Lysozyme presents a binder with a chemically mixed surface. At this site, charged side chains lie beside aromatic rings and the exposed backbone of loops, so a small protein must satisfy polar groups while covering nonpolar ones. The designs below vary a 76-residue minibinder, and each is compared with the best so far, called the reference. All structures and binding outcomes are computed, and none is measured.

Target sequence: MRLTKEGIELMKEFEGLRLDAYQDVAGVWTIGHGNTYYEDGSKVKQGDRISKARSEKLFINIVEGFAEGVRGAILQPIGAKPFSALVSFAYNVGLQNFRDSTLLKKVNINPEDPSIRSEFMRWNKAGGKVWDGLTRRRKAEANLYFDE

Starting binder, the first reference: MKRKRVFKWEAEINISSPSSRREMAEILEAEFGMTPEQIKALLQSILNGERFFTFRDPDGNLFQFDRETFSIYKLQ

A model of the two together, with the target as the first chain:
């Protein structure tokens, strides 16, 4: 199971792109699609600039770690678009929440179960409230899963 | 000291993801009126591995974020 270009582009859209280093909401020096370290383990620092191509490479390396975790949890072969949707989900909510989810359980029973869409959609809450940004994210992931 | 849970993230967020940090920041501002400086301090506390972070809302109420439960408690 491999990440699709569509799946990678979706996750990049959620993270955004900055070619010049900036401090995020946590005050951490950040670059590209959200990297705080480079390939050699060195930290992003003020004044750094990288190319769009390097940004994509750095991002794919991070996402591939989550992809390995998702691969390990899936018990039946699934297509690349369903797989990429699950990786995007796990990247946002964390691998442990993904492993414990009814979403994963249904995927492992029948990856074509249409109710999988609603299992994505219900992960749109914090503090018992629905958040529009989470809903938009889950909808995009569900659409990717079912090849829109 | 007594504490009452007043907010729980139903999903742990991937704190390493900038989009997830932005989502958390938006929620903290909307629910607790936290300033950008308070949000930055809370997120730094999580990234530093600290279990607890204490803050006050604009009304002076005292709260505690607990990383182990991924929840916020109101303190008496």
């Amino acid at each position: 199971m491999r990440l699709t270009k569509e799946g990678i582009e979706l996750m990049k859209e959620f993270e955004g792109l900055r070619l010049d280093a900036y401090q995020d909401v946590a005050g951490v020096w950040t670059i590209g699609h959200g990297n705080t370290y480079y390939e050699d383990g060195s930290k992003v620092k003020q004044g750094d600039r990288i190319s769009k191509a390097r940004s994509e490479k750095l991002f794919i390396n991070i996402v591939e770690g989550f992809a390995e975790g998702v691969r390990g949890a899936i018990l039946q072969p699934i297509g690349a678009k369903p797989f990429s949707a699950l990786v995007s989900f796990a990247y946002n909510v964390g691998l442990q929440n993904f492993r414990d989810s009814t979403l994963l359980k249904k995927v492992n029973i029948n990856p074509e179960d249409p109710s999988i869409r609603s299992e994505f959609m219900r992960w749109n809450k914090a503090g018992g409230k629905v958040w529009d940004g989470l809903t938009r994210r889950r909808k995009a992931e569900a659409n990717l899963y079912f090849d829109e | 000291m007594k504490r009452k849970r007043v907010f729980k993230w139903e999903a742990e967020i991937n704190i390493s993801s900038p989009s997830s940090r932005r989502e958390m920041a938006e929620i903290l501002e909307a629910e607790f009126g936290m300033t950008p400086e308070q949000i930055k301090a809370l997120l730094q506390s999580i990234l530093n591995g600290e279990r607890f972070f204490t803050f006050r809302d604009p009304d002076g109420n005292l709260f505690q974020f607990d990383r182990e439960t991924f929840s916020i408690y109101k303190l008496q």

## Design 1: position 23

The first change is E to P at position 23, in the binder's first helix, where glutamate hydrogen-bonds to target N92 and forms a salt bridge with target R137. The predicted result is a decline in binding. Proline makes no steady contact, and binder S19 also loses its bond to R137. The missing carboxylate probably matters, although proline may also disturb the helix.

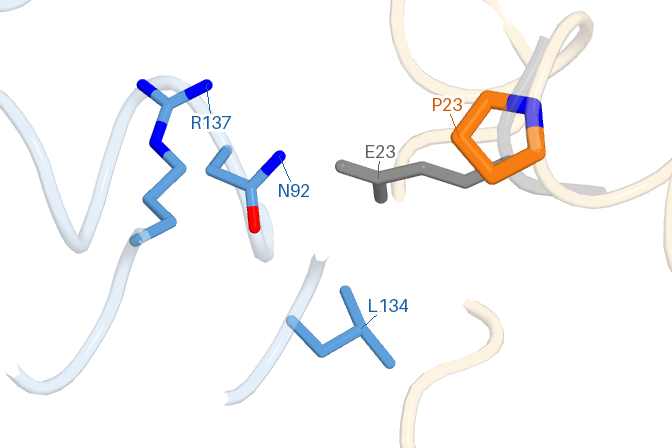
E to P at position 23 beside target N92, L134 and R137, with the old side chain gray, the new one orange and target residues blue. Dashes in these pictures mark polar contacts in a single prediction; the text follows the consensus of the predictions, so the two can differ.

## Design 2: positions 27 and 40

This design combines I to W at position 27 with K to H at position 40. I27, in the first helix, rests against target W131, and K40, in the second, against target A26 and G27. The pair likely makes a far looser binder. No reliable pose emerges, so crowding by tryptophan is only a conjecture.

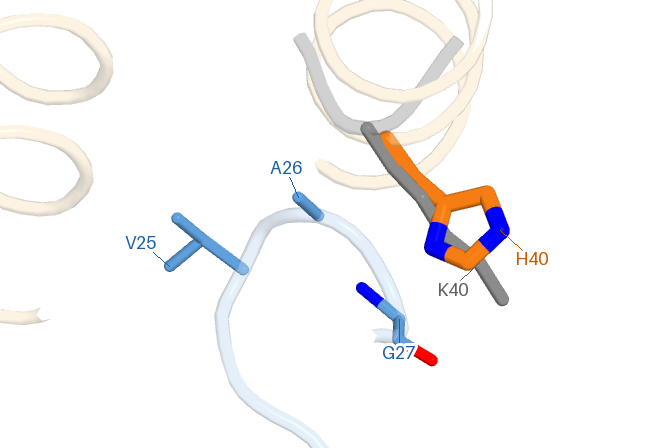
K to H at position 40, with target V25, A26 and G27.

## Design 3: positions 7 and 22

F to T at position 7 replaces a ring on the first strand that covers target A126 and G127. R to K at position 22 replaces a helical residue bonded to the backbone of target F14 and E15. The variant is predicted to bind worse. T7 reaches only G127, K22 merely grazes target V25, and binder S17 and S19 lose contacts. Either the smaller surface or the lost guanidinium could be responsible.

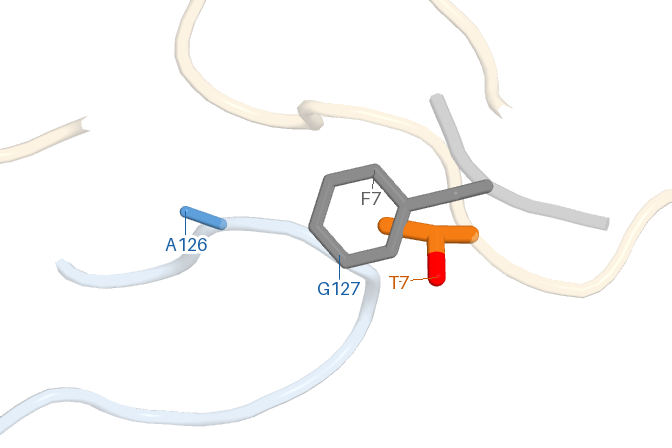
F to T at position 7, with target A126 and G127.

## Design 4: positions 17 and 40

S to G at position 17 removes a loop side chain that bonds to target E15 and touches target Y91. K to Q at position 40 alters the residue against target A26 and G27. Set against the reference, the variant is a roughly equivalent binder in the model. Glycine makes little contact, while glutamine keeps both of lysine's partners. Neither the hydroxyl nor the positive charge appears essential.

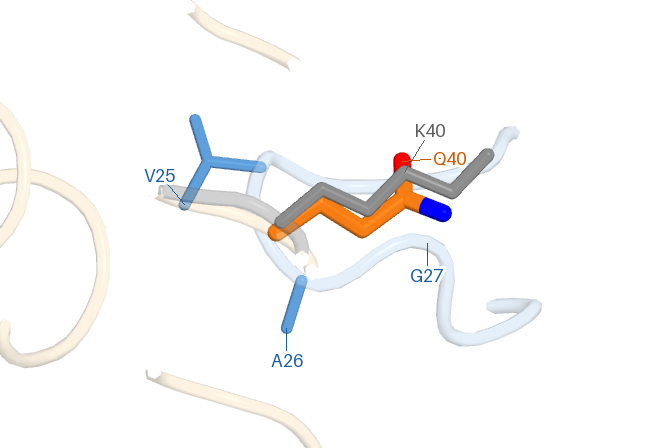
K to Q at position 40, with target V25, A26 and G27.

## Design 5: positions 19 and 40

The changes are S to E at position 19 and K to W at position 40. S19, early in the first helix, hydrogen-bonds to target E15 and R137, while K40 meets target A26 and G27. Introducing both lowers predicted binding. E19 touches only target F14, and W40 gains a bond to the A26 backbone but leaves G27. Repulsion between E19 and target E15 is plausible, though neither change is isolated.

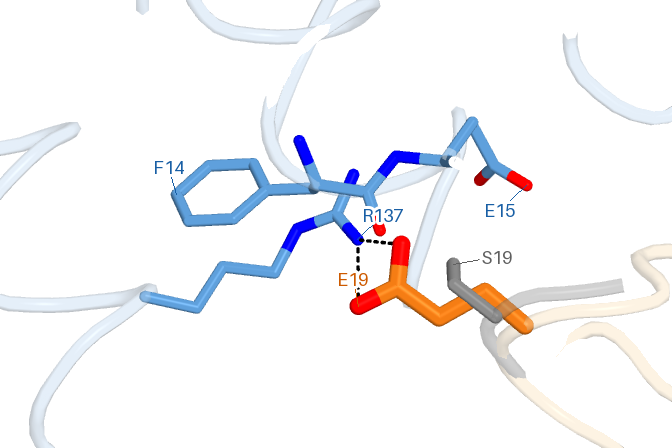
S to E at position 19, with target F14, E15 and R137.

## Design 6: position 10

E to L at position 10 replaces a loop glutamate that lies against target K125 and A126 and bonds to the backbone of A126, G127 and G128. The binder is likely neither tighter nor looser. Leucine rests on target W123 instead, and binder S20 gains a bond to the target N92 backbone. These contacts may offset those lost.

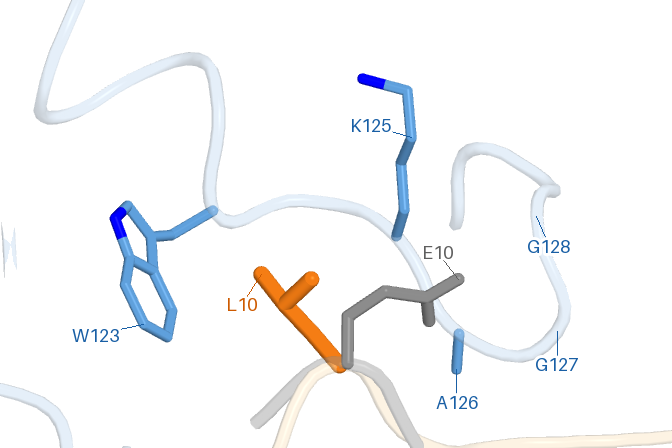
E to L at position 10, with target W123 and K125 through G128.

## Design 7: positions 10 and 19

E to Q at position 10 and S to R at position 19 replace the residues bonded, respectively, to the target's A126–G128 backbone and to its E15 and R137. The variant is expected to bind about as well as the reference. Q10 bonds to the backbone of target R122, N124 and K125, and R19 lies against target F14 and E15. Glutamine's amide can donate hydrogen bonds, and its new partners may compensate for losses that include the salt bridge of binder E23.

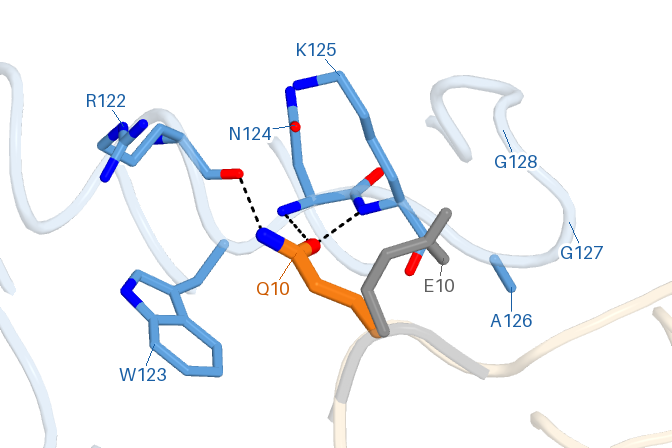
E to Q at position 10, with target R122 through G128.

## Design 8: positions 10 and 19

The same residues, with the same target partners, now undergo E to R at position 10 and S to K at position 19. This variant is a weaker predicted binder than the reference. R10 bonds only to the target R122 backbone, and K19 touches E15 without serine's hydrogen bonds. Binder S20 and R22 also lose bonds. Too little may replace the original network, and arginine could be unwelcome near target K125.

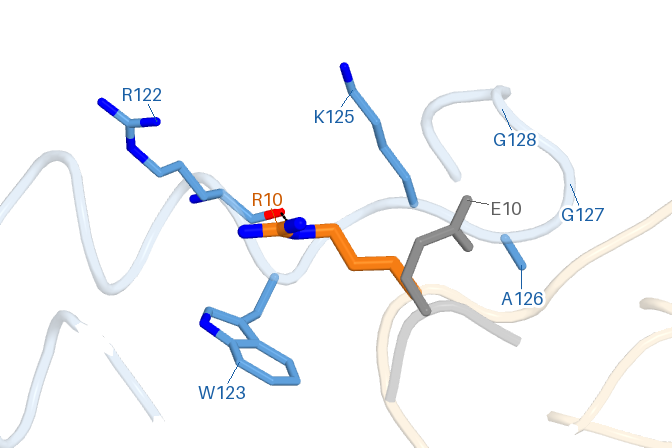
E to R at position 10, with target R122, W123 and K125 through G128.

## Design 9: position 11

A to N at position 11 enlarges a loop residue that touches target W123. The change brings no appreciable shift in computed binding. Asparagine keeps that contact and adds none, suggesting room for an amide but no partner for it.

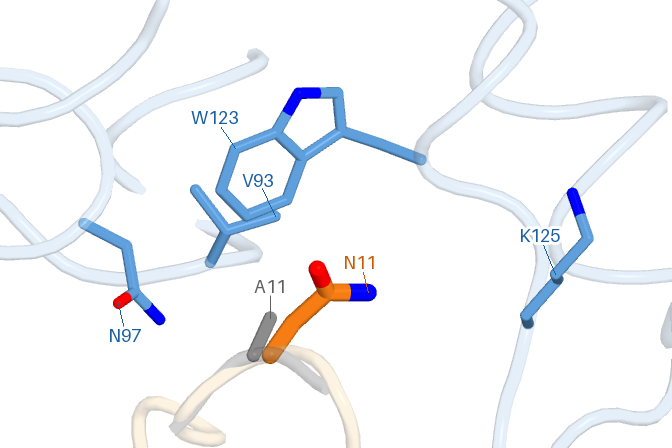
A to N at position 11, with target V93, N97, W123 and K125.

## Design 10: position 27

I to L at position 27 moves the branch point of the side chain against target W131. This likely makes the binder looser. Leucine retains W131 and also reaches target A126, so the contacts do not explain the decline. The position may be sensitive to shape.

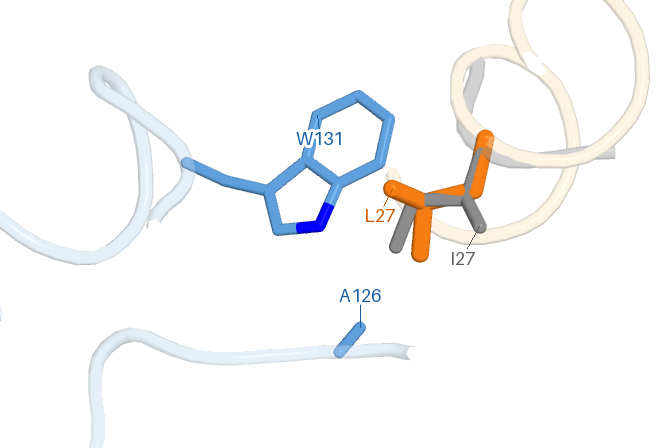
I to L at position 27, with target A126 and W131.

## Design 11: position 13

I to L at position 13 alters a loop residue that only brushes target N92. The variant is predicted to bind better and becomes the reference. Leucine remains marginal, near target N92, V93 and L134, but binder S20 gains a bond to the N92 backbone and binder I27 reaches target A126. The loop may settle more favorably, although both contacts have also appeared in designs that did not improve.

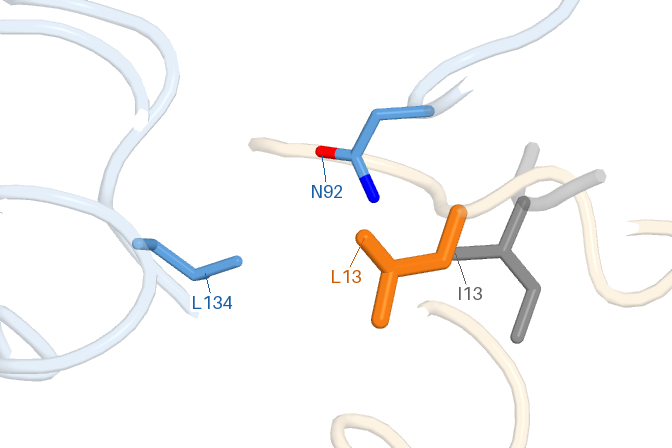
I to L at position 13, with target N92 and L134.

## Design 12: positions 10 and 21

E to D at position 10 shortens the side chain bonded to the target's A126–G128 backbone. R to E at position 21 reverses a charge in the first helix that pairs with target D24. Against the new reference, this is a far weaker binder in the model. D10 keeps only contact with target K125, and E21 places like charge beside D24, despite bonding to the target V25 backbone. Lost reach and repulsion could both contribute.

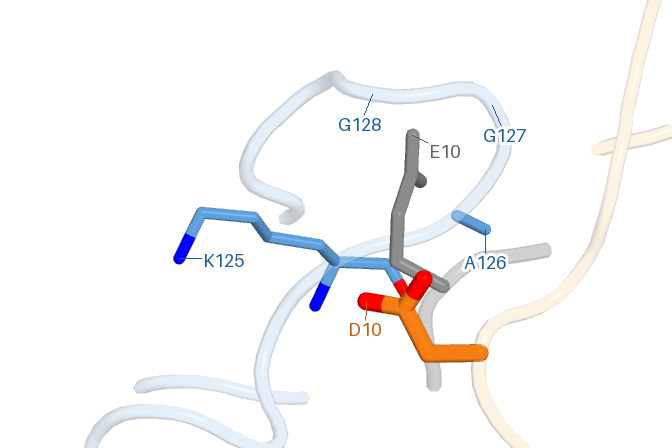
E to D at position 10, with target K125 through G128.

## Design 13: positions 8 and 12

K to T at position 8 alters a strand residue whose backbone bonds to that of target G127. E to R at position 12 alters a loop residue in slight contact with target V93, N97 and W123. Together they yield a large predicted improvement, and both are carried forward. T8 preserves the backbone bond, and R12 lies against N97. Threonine's preference for strands and arginine's reach may help, but these modest contact differences do not account for so large a gain.

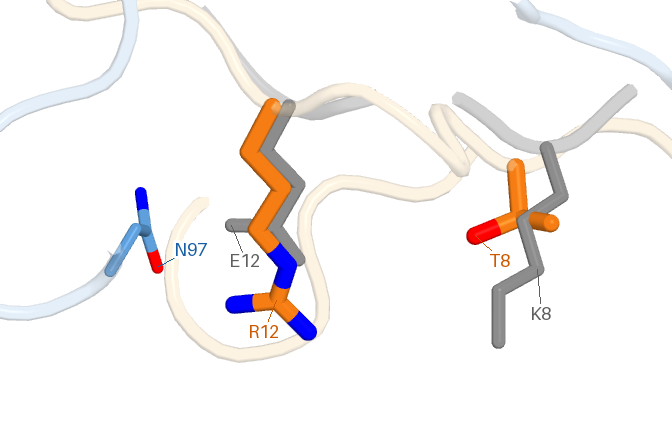
E to R at position 12 and K to T at position 8, with target N97.

## Design 14: positions 17 and 18

This design pairs S to T at position 17 with P to L at position 18. S17 bonds to target E15 and touches Y91, while P18, at the start of the first helix, meets target G34. The pair likely makes a tighter binder, which becomes the reference. T17 keeps Y91 but loses the E15 bond, and L18 spreads across target D24, T30 and G34. Broader packing is a reasonable explanation, though the two changes cannot be separated.

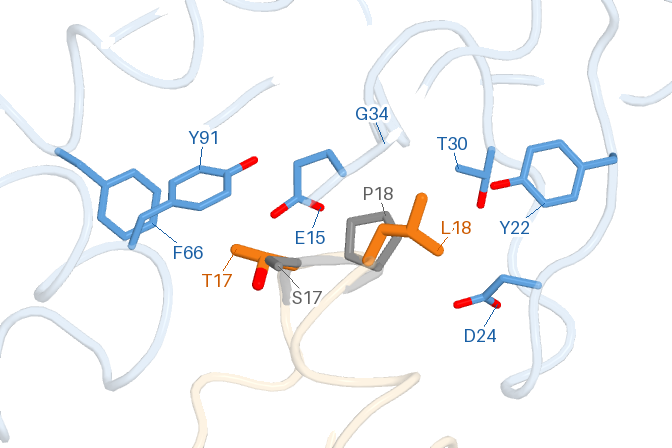
S to T at position 17 and P to L at position 18, with target residues including E15, D24, T30, G34 and Y91.

## Design 15: positions 17 and 27

T to M at position 17 lengthens the side chain against target Y91, and I to F at position 27 puts a ring where isoleucine meets target A126 and W131. The variant is predicted to bind far worse, and its placement on the target is uncertain. Either residue may be too large, and both designs with an aromatic residue at position 27 lack a reliable pose.

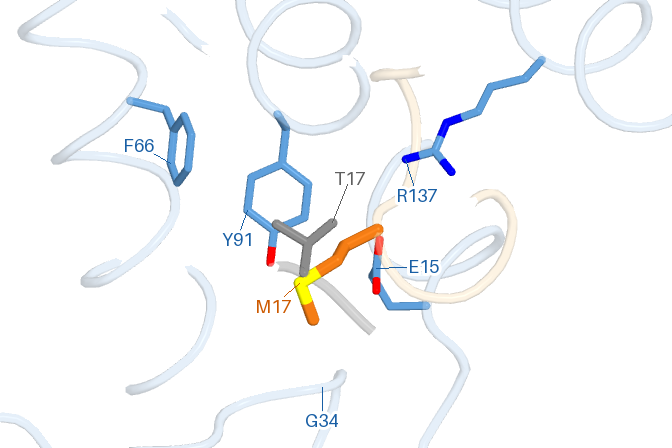
T to M at position 17, with the variant laid onto the earlier design's pose, beside target E15, G34, F66, Y91 and R137.

## Design 16: position 10

E to I at position 10 replaces the glutamate that touches target K125 and bonds to the backbone from K125 to G128. Set against the reference, the variant is a far weaker predicted binder. Isoleucine keeps only the K125 contact, and binder A11 leaves target N124. Lost bonds alone are an incomplete explanation, since leucine is tolerated on the starting design. Isoleucine finds no substitute contact with target W123, and its branching near the backbone may strain the loop.

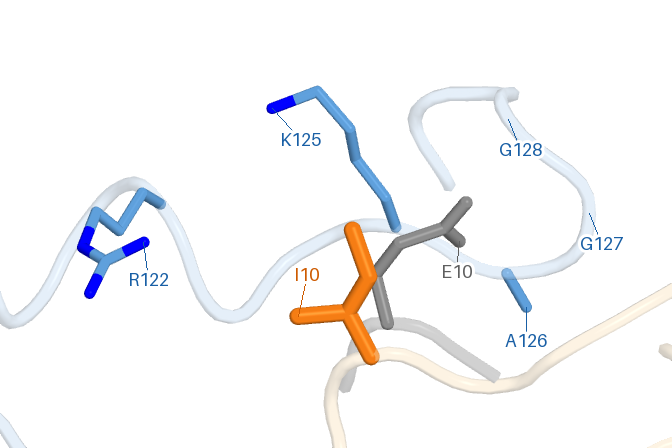
E to I at position 10, with target R122 and K125 through G128.

## What the site favors

Design 14 is the best overall, with a confidently modelled interface and far better predicted binding than the start. It carries K to T at position 8, E to R at 12, I to L at 13, S to T at 17 and P to L at 18.

Final binder: MKRKRVFTWEARLNISTLSSRREMAEILEAEFGMTPEQIKALLQSILNGERFFTFRDPDGNLFQFDRETFSIYKLQ

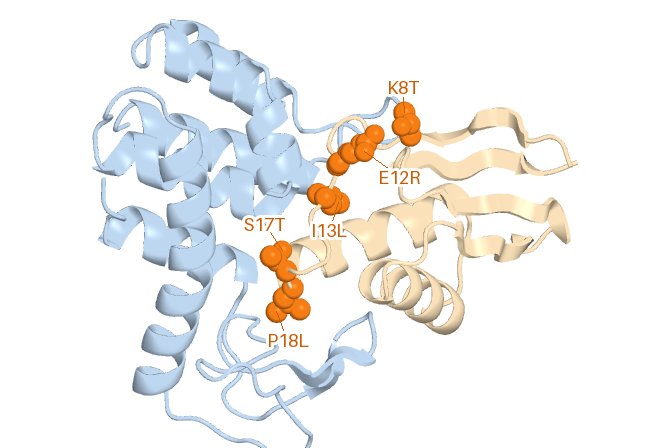
The final complex, with the target pale blue, the binder pale orange and side chains that differ from the start as orange spheres.

The predictions favor a binder that follows the target's K125–G128 loop, with F7 covering it and hydrogen bonds from binder positions 8, 10 and 11. Position 10 suits glutamate, although leucine and glutamine, which find other contacts, appear tolerable on the starting design. Binder N14 and S20 hold target N92, a bonding pattern retained from the start. Leucine is favored at 13, as are the pairs T8 with R12 and T17 with L18.

Along the first helix, the models favor complementary polar groups: binder S19 at target E15 and R137, R21 at D24, R22 at the F14 backbone and E23 at R137. Isoleucine is the preferred partner for target W131 at position 27, while position 40 appears to accept lysine or glutamine.

Proline at 23, leucine at 27 and isoleucine at 10 each weaken predicted binding on their own. Evidence from paired changes also argues, less firmly, against rings at 27 or 40, methionine at 17, aspartate or arginine at 10, and acidic residues facing target E15 or D24.